Student: The target is the transcriptional repressor SdpR from Actinomycetes.

Target sequence: MDGARAIADPVRREILALVRTSPLPAGTIAAHFSISRPAVSKHLRVLIECGVVEATSAGRQRIYSLRTEPLVDVAAYLERLLSPSLAMHLDALETEVARARRERRAEPASVSIIEGESA

Starting binder: QSIYDYLKEGLKDAGYSDEMADTIAERAKTSPFAAIEGMVMVFDDNVDIPEELLKAGKEVLEEYKNSPFADPELKKEYIEHFEELIKEHEEKNQ

Backbone model:
């Protein structure tokens, strides 16, 4: 199972956003959705199978927390798809070195998205 | 102790407030759906289920199976999921 399957479904993407803030029990997660409790639990099972969610114990309570490792490969793959070809990257890098003498250039905006949600 | 007392205690063990546990347990007395929904919450959220609560859950499942319900897909979802939860907890005891 890979990170692409984890993020393919909008319910699963929202679950990941919730547990990113803090580890949560399934009941707290389910309260954010209108779909049935069993449907939320099935999504959690998929996320556990994909390795992006981990279920652990807090005393007698089961909690779910985010694991980002399987998402790193997906992010790298997507970055390659969105980037210019290798030749265009080499041209862009050479141009960037020349421009760095006069001005500063921001990192690509995609990495700053962690702080915001577009819906 | 009644089925609803076990449900209430299970909800408190799962981290729900006393007020929420009381509300769910009270609704379960008049609604087979509320009863199975509450049991699913308990079984999903607790790592261990005491034997008395497991027995209470099986009773709730049987009553829910025999109850009329307008949404057969939702009923099937709850029955199947709760049967899986019961099996998981029984297997942990082996």
């Amino acid at each position: 199972m890979d990170g692409a399957r984890a993020i393919a479904d909008p319910v699963r993407r929202e679950i990941l956003a919730l547990v990113r803030t803090s580890p949560l029990p399934a009941g707290t997660i389910a309260a954010h959705f209108s779909i049935s409790r069993p449907a939320v639990s099935k999504h959690l099972r998929v996320l556990i199978e994909c390795g992006v969610v981990e279920a652990t114990s807090a005393g007698r309570q089961r909690i779910y927390s985010l694991r980002t490792e399987p998402l790193v490969d997906v992010a790298a793959y997507l970055e390659r798809l969105l980037s210019p070809s290798l030749a265009m990257h080499l041209d862009a890098l050479e141009t960037e070195v020349a421009r760095a003498r006069r001005e500063r250039r921001a990192e690509p905006a995609s990495v700053s998205i962690i702080e915001g949600e577009s819906a | 102790q009644s089925i609803y007392d076990y449900l209430k205690e299970g909800l408190k063990d799962a981290g729900y407030s006393d007020e929420m546990a009381d509300t769910i347990a009270e609704r379960a007395k008049t609604s087979p759906f509320a009863a199975i929904e509450g049991m699913v919450m308990v079984f999903d959220d607790n790592v261990d289920i005491p034997e008395e609560l497991l027995k209470a859950g099986k009773e709730v499942l049987e009553e829910y199976k025999n109850s009329p319900f307008a949404d057969p897909e939702l009923k099937k979802e709850y029955i199947e999921h709760f049967e899986e939860l019961i099996k998981e907890h029984e297997e942990k005891n082996q």

All structures and binding changes here are computed predictions, unconfirmed by measurement.

Does the first trial, F43→Y with L74→F in the binder, raise binding?

Tutor: It doesn't; it lowers predicted binding. F43 in helix 3 only grazes target R62, as L74 in helix 5 does target S36. The variant has no reliable placement on the target, which such faint contacts don't explain. The start remains the working design.

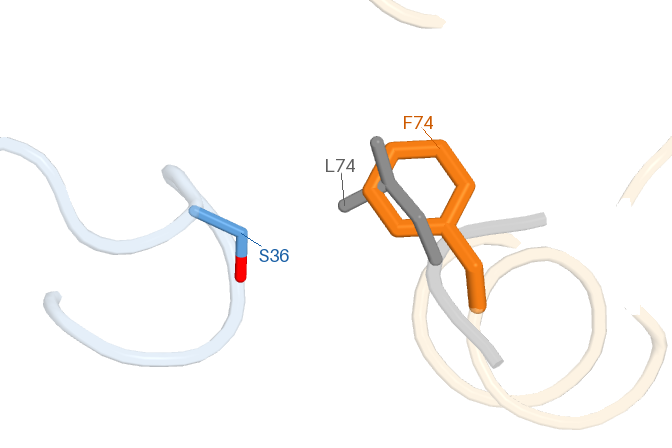
L74→F near target S36, with the old side chain gray, the new one orange and the target blue. Dashes in these pictures mark polar contacts in a single prediction; the text goes by what most predictions agree on, which may be fewer bonds.

Student: Would E77→Y be worth keeping?

Tutor: No, predicted binding declines sharply. E77 in helix 5 hydrogen-bonds to target S36 and rests against P38. With tyrosine, no convincing complex emerges, perhaps because the bulky ring cannot reproduce the carboxylate's hydrogen bond.

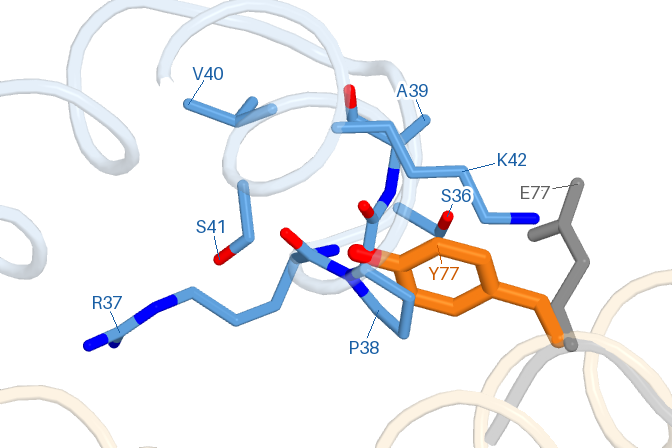
E77→Y, overlaid on the earlier pose, near target S36, R37 and P38.

Student: Good or bad for binding: H81→R with E88→Q?

Tutor: Very bad, by prediction. In helix 5, H81 lies against target P38 and E88 forms a salt bridge with target R45. The variant's position is uncertain. Adding positive charge and removing negative charge near an arginine could both hurt, but their effects can't be separated.

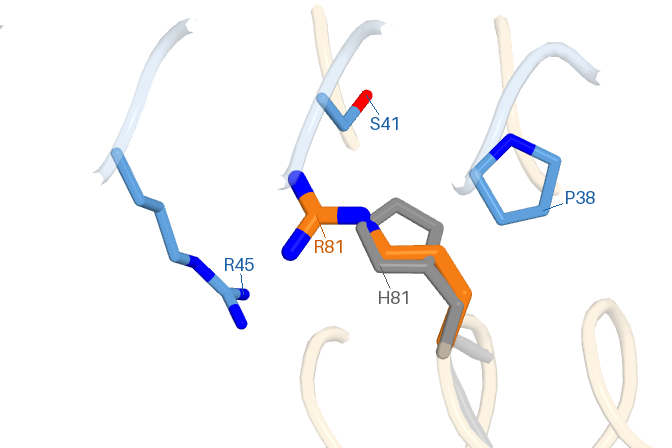
H81→R, overlaid on the earlier pose, with target P38, S41 and R45.

Student: Is binding stronger or weaker with E84→D?

Tutor: Neither; it is predicted to be about equal. E84 in helix 5 makes a salt bridge with target R45, which the shorter aspartate scarcely reaches. That bridge seems dispensable, possibly because binder E88 also pairs with R45. The working design keeps E84.

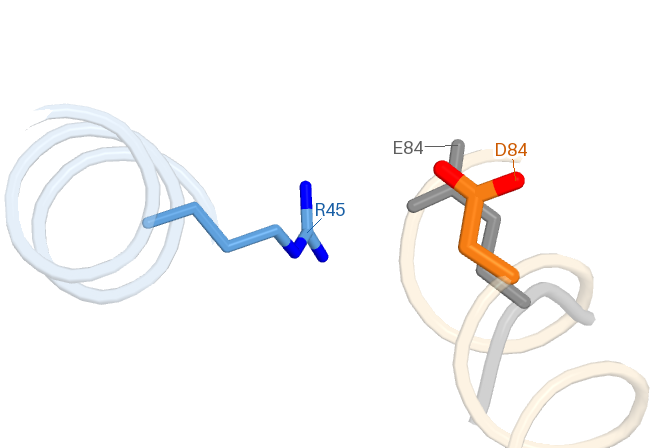
E84→D beside target R45.

Student: Any binding benefit from Y78→L with H81→V?

Tutor: None; the pair is a large predicted liability. Both original helix 5 rings sit against target P38, and without them the binder finds no clear seat. Smaller, branched side chains may cover the proline poorly, though neither can be blamed alone.

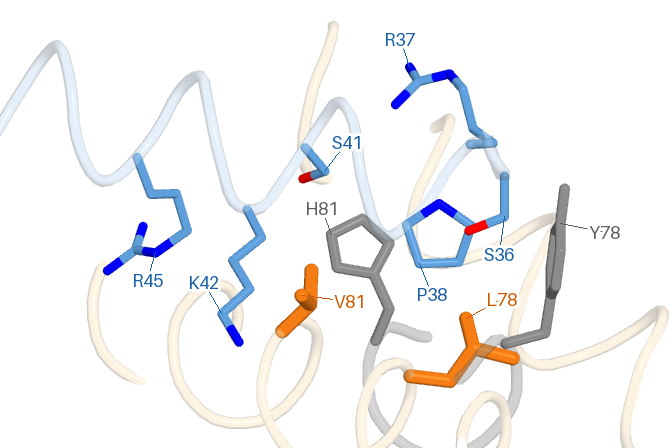
Y78→L and H81→V near target R37, P38 and S41.

Student: Does D44→E raise binding?

Tutor: It does, by a large predicted margin. D44 in helix 3 has a salt bridge to target R37, a hydrogen bond to S41 and a backbone hydrogen bond to R62. Glutamate keeps these and also lies against target A26, so its extra methylene probably improves the fit. Elsewhere, binder V47 gains contact with target Q61, and binder H81 a hydrogen bond to target S41. This becomes the working design.

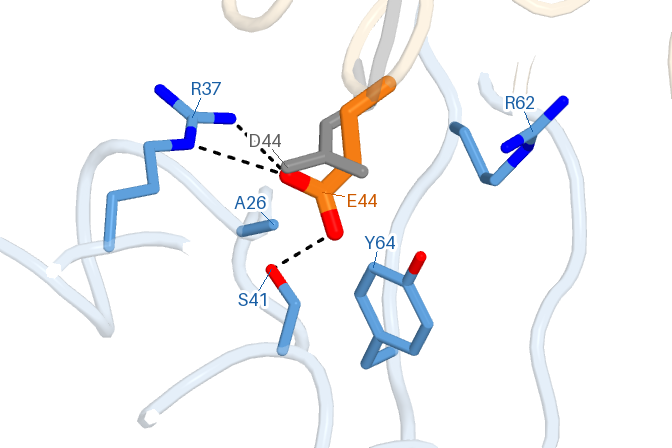
D44→E among target A26, R37, S41 and R62.

Student: If D45→N were adopted, would it be worth keeping?

Tutor: No, computed binding falls steeply. D45 in helix 3 forms a salt bridge with target R37 and hydrogen-bonds to the backbones of G27 and R62. Asparagine leaves the docking unresolved despite its similar size, suggesting that the charge matters.

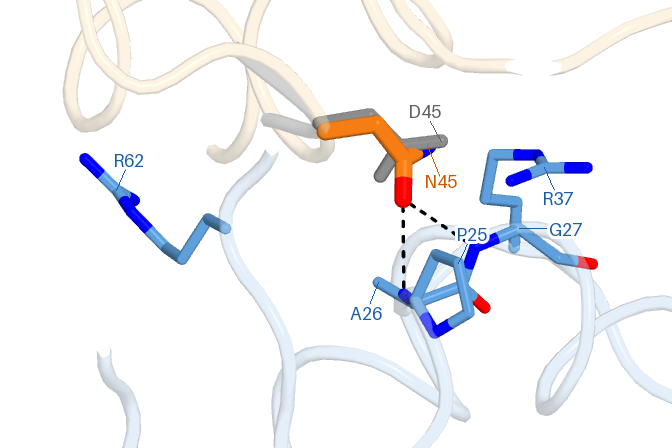
D45→N near target G27, R37 and R62.

Student: Is Y78→F good or bad for binding?

Tutor: Bad, in the prediction. The helix 5 ring still meets target P38, and binder V40 even gains contact with target R37. The hydroxyl apparently helps, but the contacts don't show how.

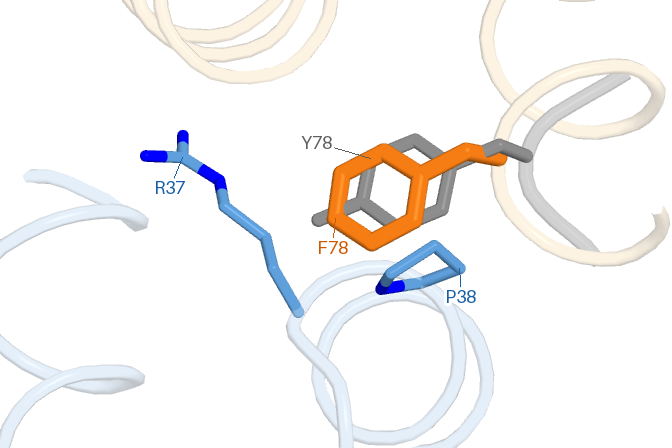
Y78→F beside target R37 and P38.

Student: Stronger or weaker with M41→Y and D45→S?

Tutor: Much weaker, as modelled. In helix 3, M41 leans on target R37 while D45 pairs with its charge, and the variant has no dependable bound arrangement. Losing the acid would fit the D45→N result, although the tyrosine may also contribute.

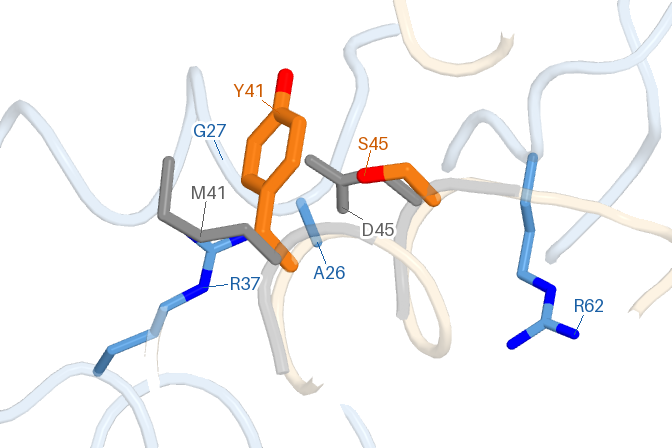
M41→Y and D45→S near target G27, R37 and R62.

Student: Any benefit from E44→H?

Tutor: None; predicted binding is far worse. No trustworthy complex appears. Histidine is mostly neutral, so it presumably cannot replace glutamate's salt bridge to target R37.

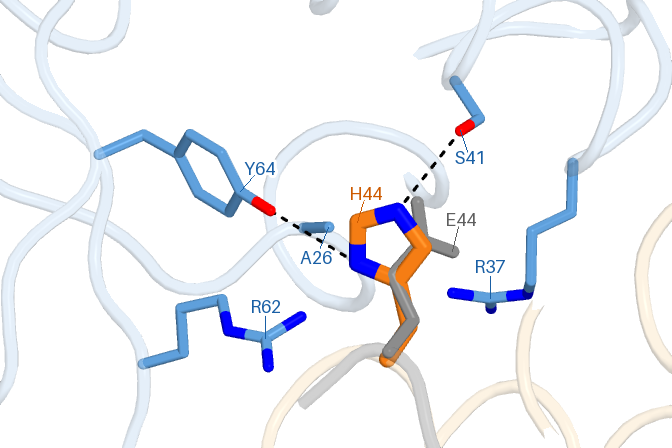
E44→H among target A26, R37 and S41.

Student: Does A14→R raise binding?

Tutor: It doesn't; it greatly lowers expected binding. A14 in helix 1 hydrogen-bonds through its backbone to target Q61. With arginine the placement becomes doubtful, perhaps because a large side chain crowds that close approach.

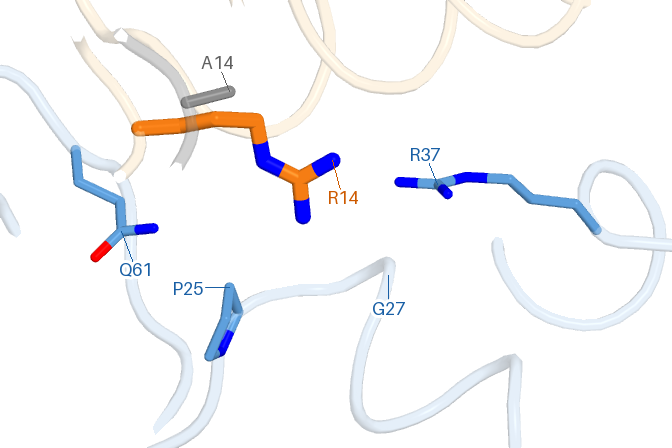
A14→R near target P25, R37 and Q61.

Student: Would E44→Y be worth adopting?

Tutor: No, modelled binding drops heavily, and the binder's position is again unclear. Like histidine, tyrosine puts a ring where a flexible acid reached target R37 and S41, which probably suits neither the charge nor the space.

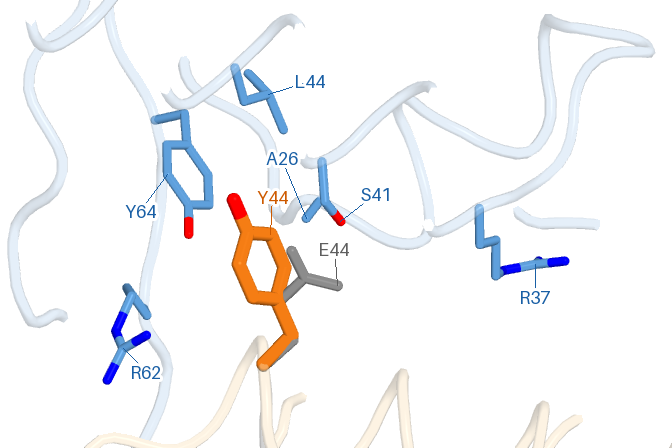
E44→Y among target R37, S41, L44 and Y64.

Student: Good or bad: H81→D with K92→A?

Tutor: Good; predicted binding improves. In the working design, H81 touches target P38 and S41 and hydrogen-bonds to S41 and R45. Aspartate gives up S41, keeps P38 and forms a salt bridge with R45. Further along helix 5, K92 holds a positive charge near target R62, whereas alanine makes no lasting contact. Binder F43 and N46 also gain backbone hydrogen bonds to R62. Better charge matching is a plausible reason, though neither replacement is tested alone. Both join the working design.

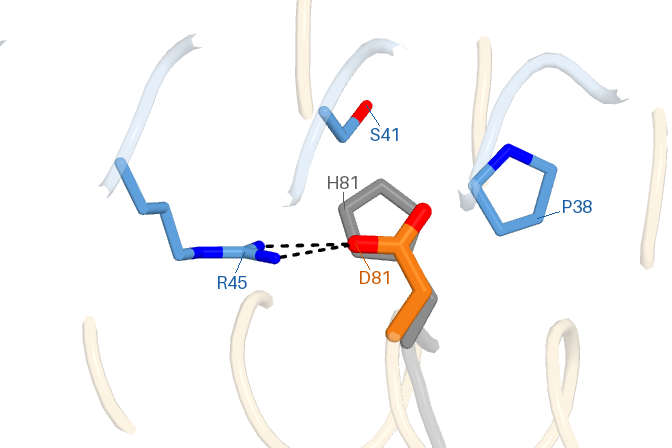
H81→D with target P38, S41 and R45.

Student: Is the variant with V47→L and E88→S stronger or weaker?

Tutor: Far weaker, by prediction. Loop residue V47 nestles against target S57 and the R60 to R62 stretch; leucine retains only the backbone hydrogen bond to R60. Serine loses E88's salt bridge to target R45. The hydrogen bonds from binder F43 to target R62 and binder D45 to target G27 also go. Either replacement could be responsible.

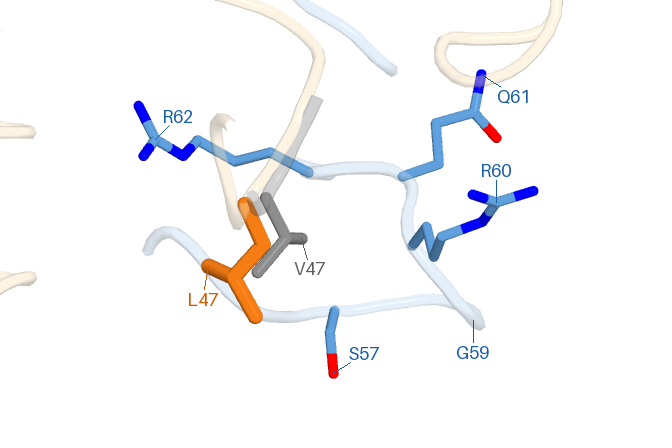
V47→L near target S57, R60, Q61 and R62.

Student: Any binding benefit from F69→D?

Tutor: Yes, a predicted benefit. Neither residue at this binder loop position keeps in touch with the target, so the contacts don't explain it. Extra negative charge might suit the arginine-rich site from a distance. The working design takes it on.

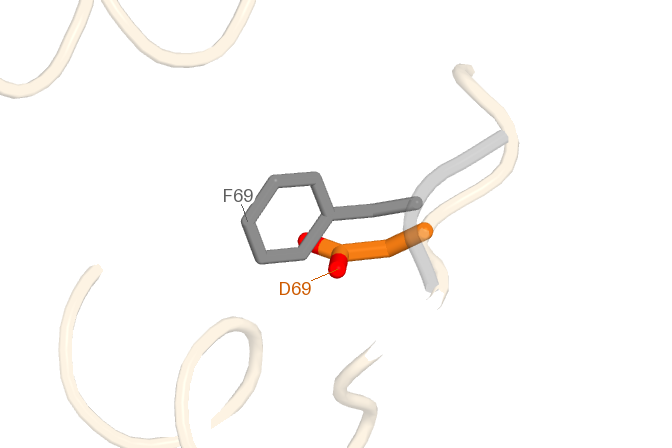
F69→D, with no target residue close enough to draw.

Student: Does A14→N with L85→E raise binding?

Tutor: It doesn't; computed binding is much lower. L85 in helix 5 only brushes target R45, while glutamate forms salt bridges with R45 and R62. But N14 lacks alanine's backbone hydrogen bond to target Q61, and binder Y16, F43 and V47 lose contacts with target R37, R62 and Q61, respectively. Crowding at position 14 would fit A14→R, though this trial doesn't isolate it. New salt bridges need not outweigh losses elsewhere.

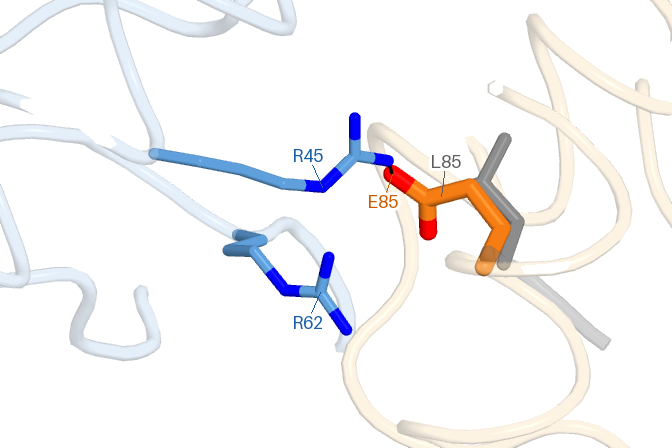
L85→E with target R45 and R62.

Student: Which design is best overall?

Tutor: The one carrying D44→E, H81→D, K92→A and F69→D. Its interface is modelled with confidence, and it is predicted to bind far better than the start.

Final binder: QSIYDYLKEGLKDAGYSDEMADTIAERAKTSPFAAIEGMVMVFEDNVDIPEELLKAGKEVLEEYKNSPDADPELKKEYIEDFEELIKEHEEANQ

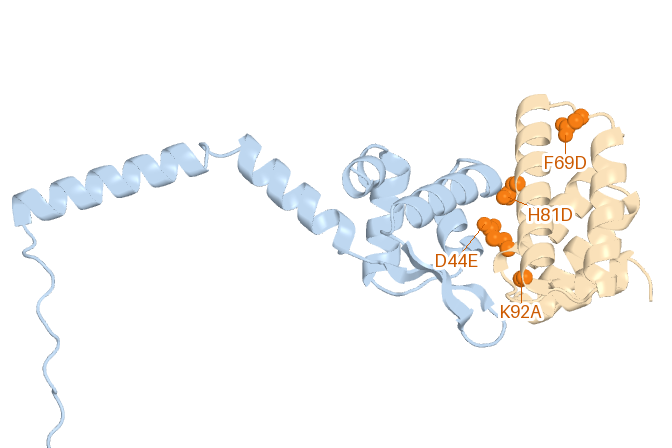
The final complex, with the target pale blue, the binder pale orange and the changed side chains as orange spheres.

Student: What does this target want from a binder?

Tutor: The predictions favor acids facing its arginines. Binder E44 and D45 engage target R37, supported by M41, with glutamate preferred to aspartate at 44. Binder D81 and E88 pair with target R45, while position 84 accepts either acid. Around target S36 and P38, the favored binder residues are glutamate at 77 and tyrosine at 78. Along target R60 to R62, binder D13 supplies another salt bridge, and the compact A14 and V47 make backbone hydrogen bonds.

The predictions argue against rings at binder positions 44 and 77, losing the charge at 45, removing the hydroxyl at 78 and adding bulk at 14. With less certainty, since the evidence comes from paired replacements, they also discourage a larger residue at 47 and positive charge at 81 or 92.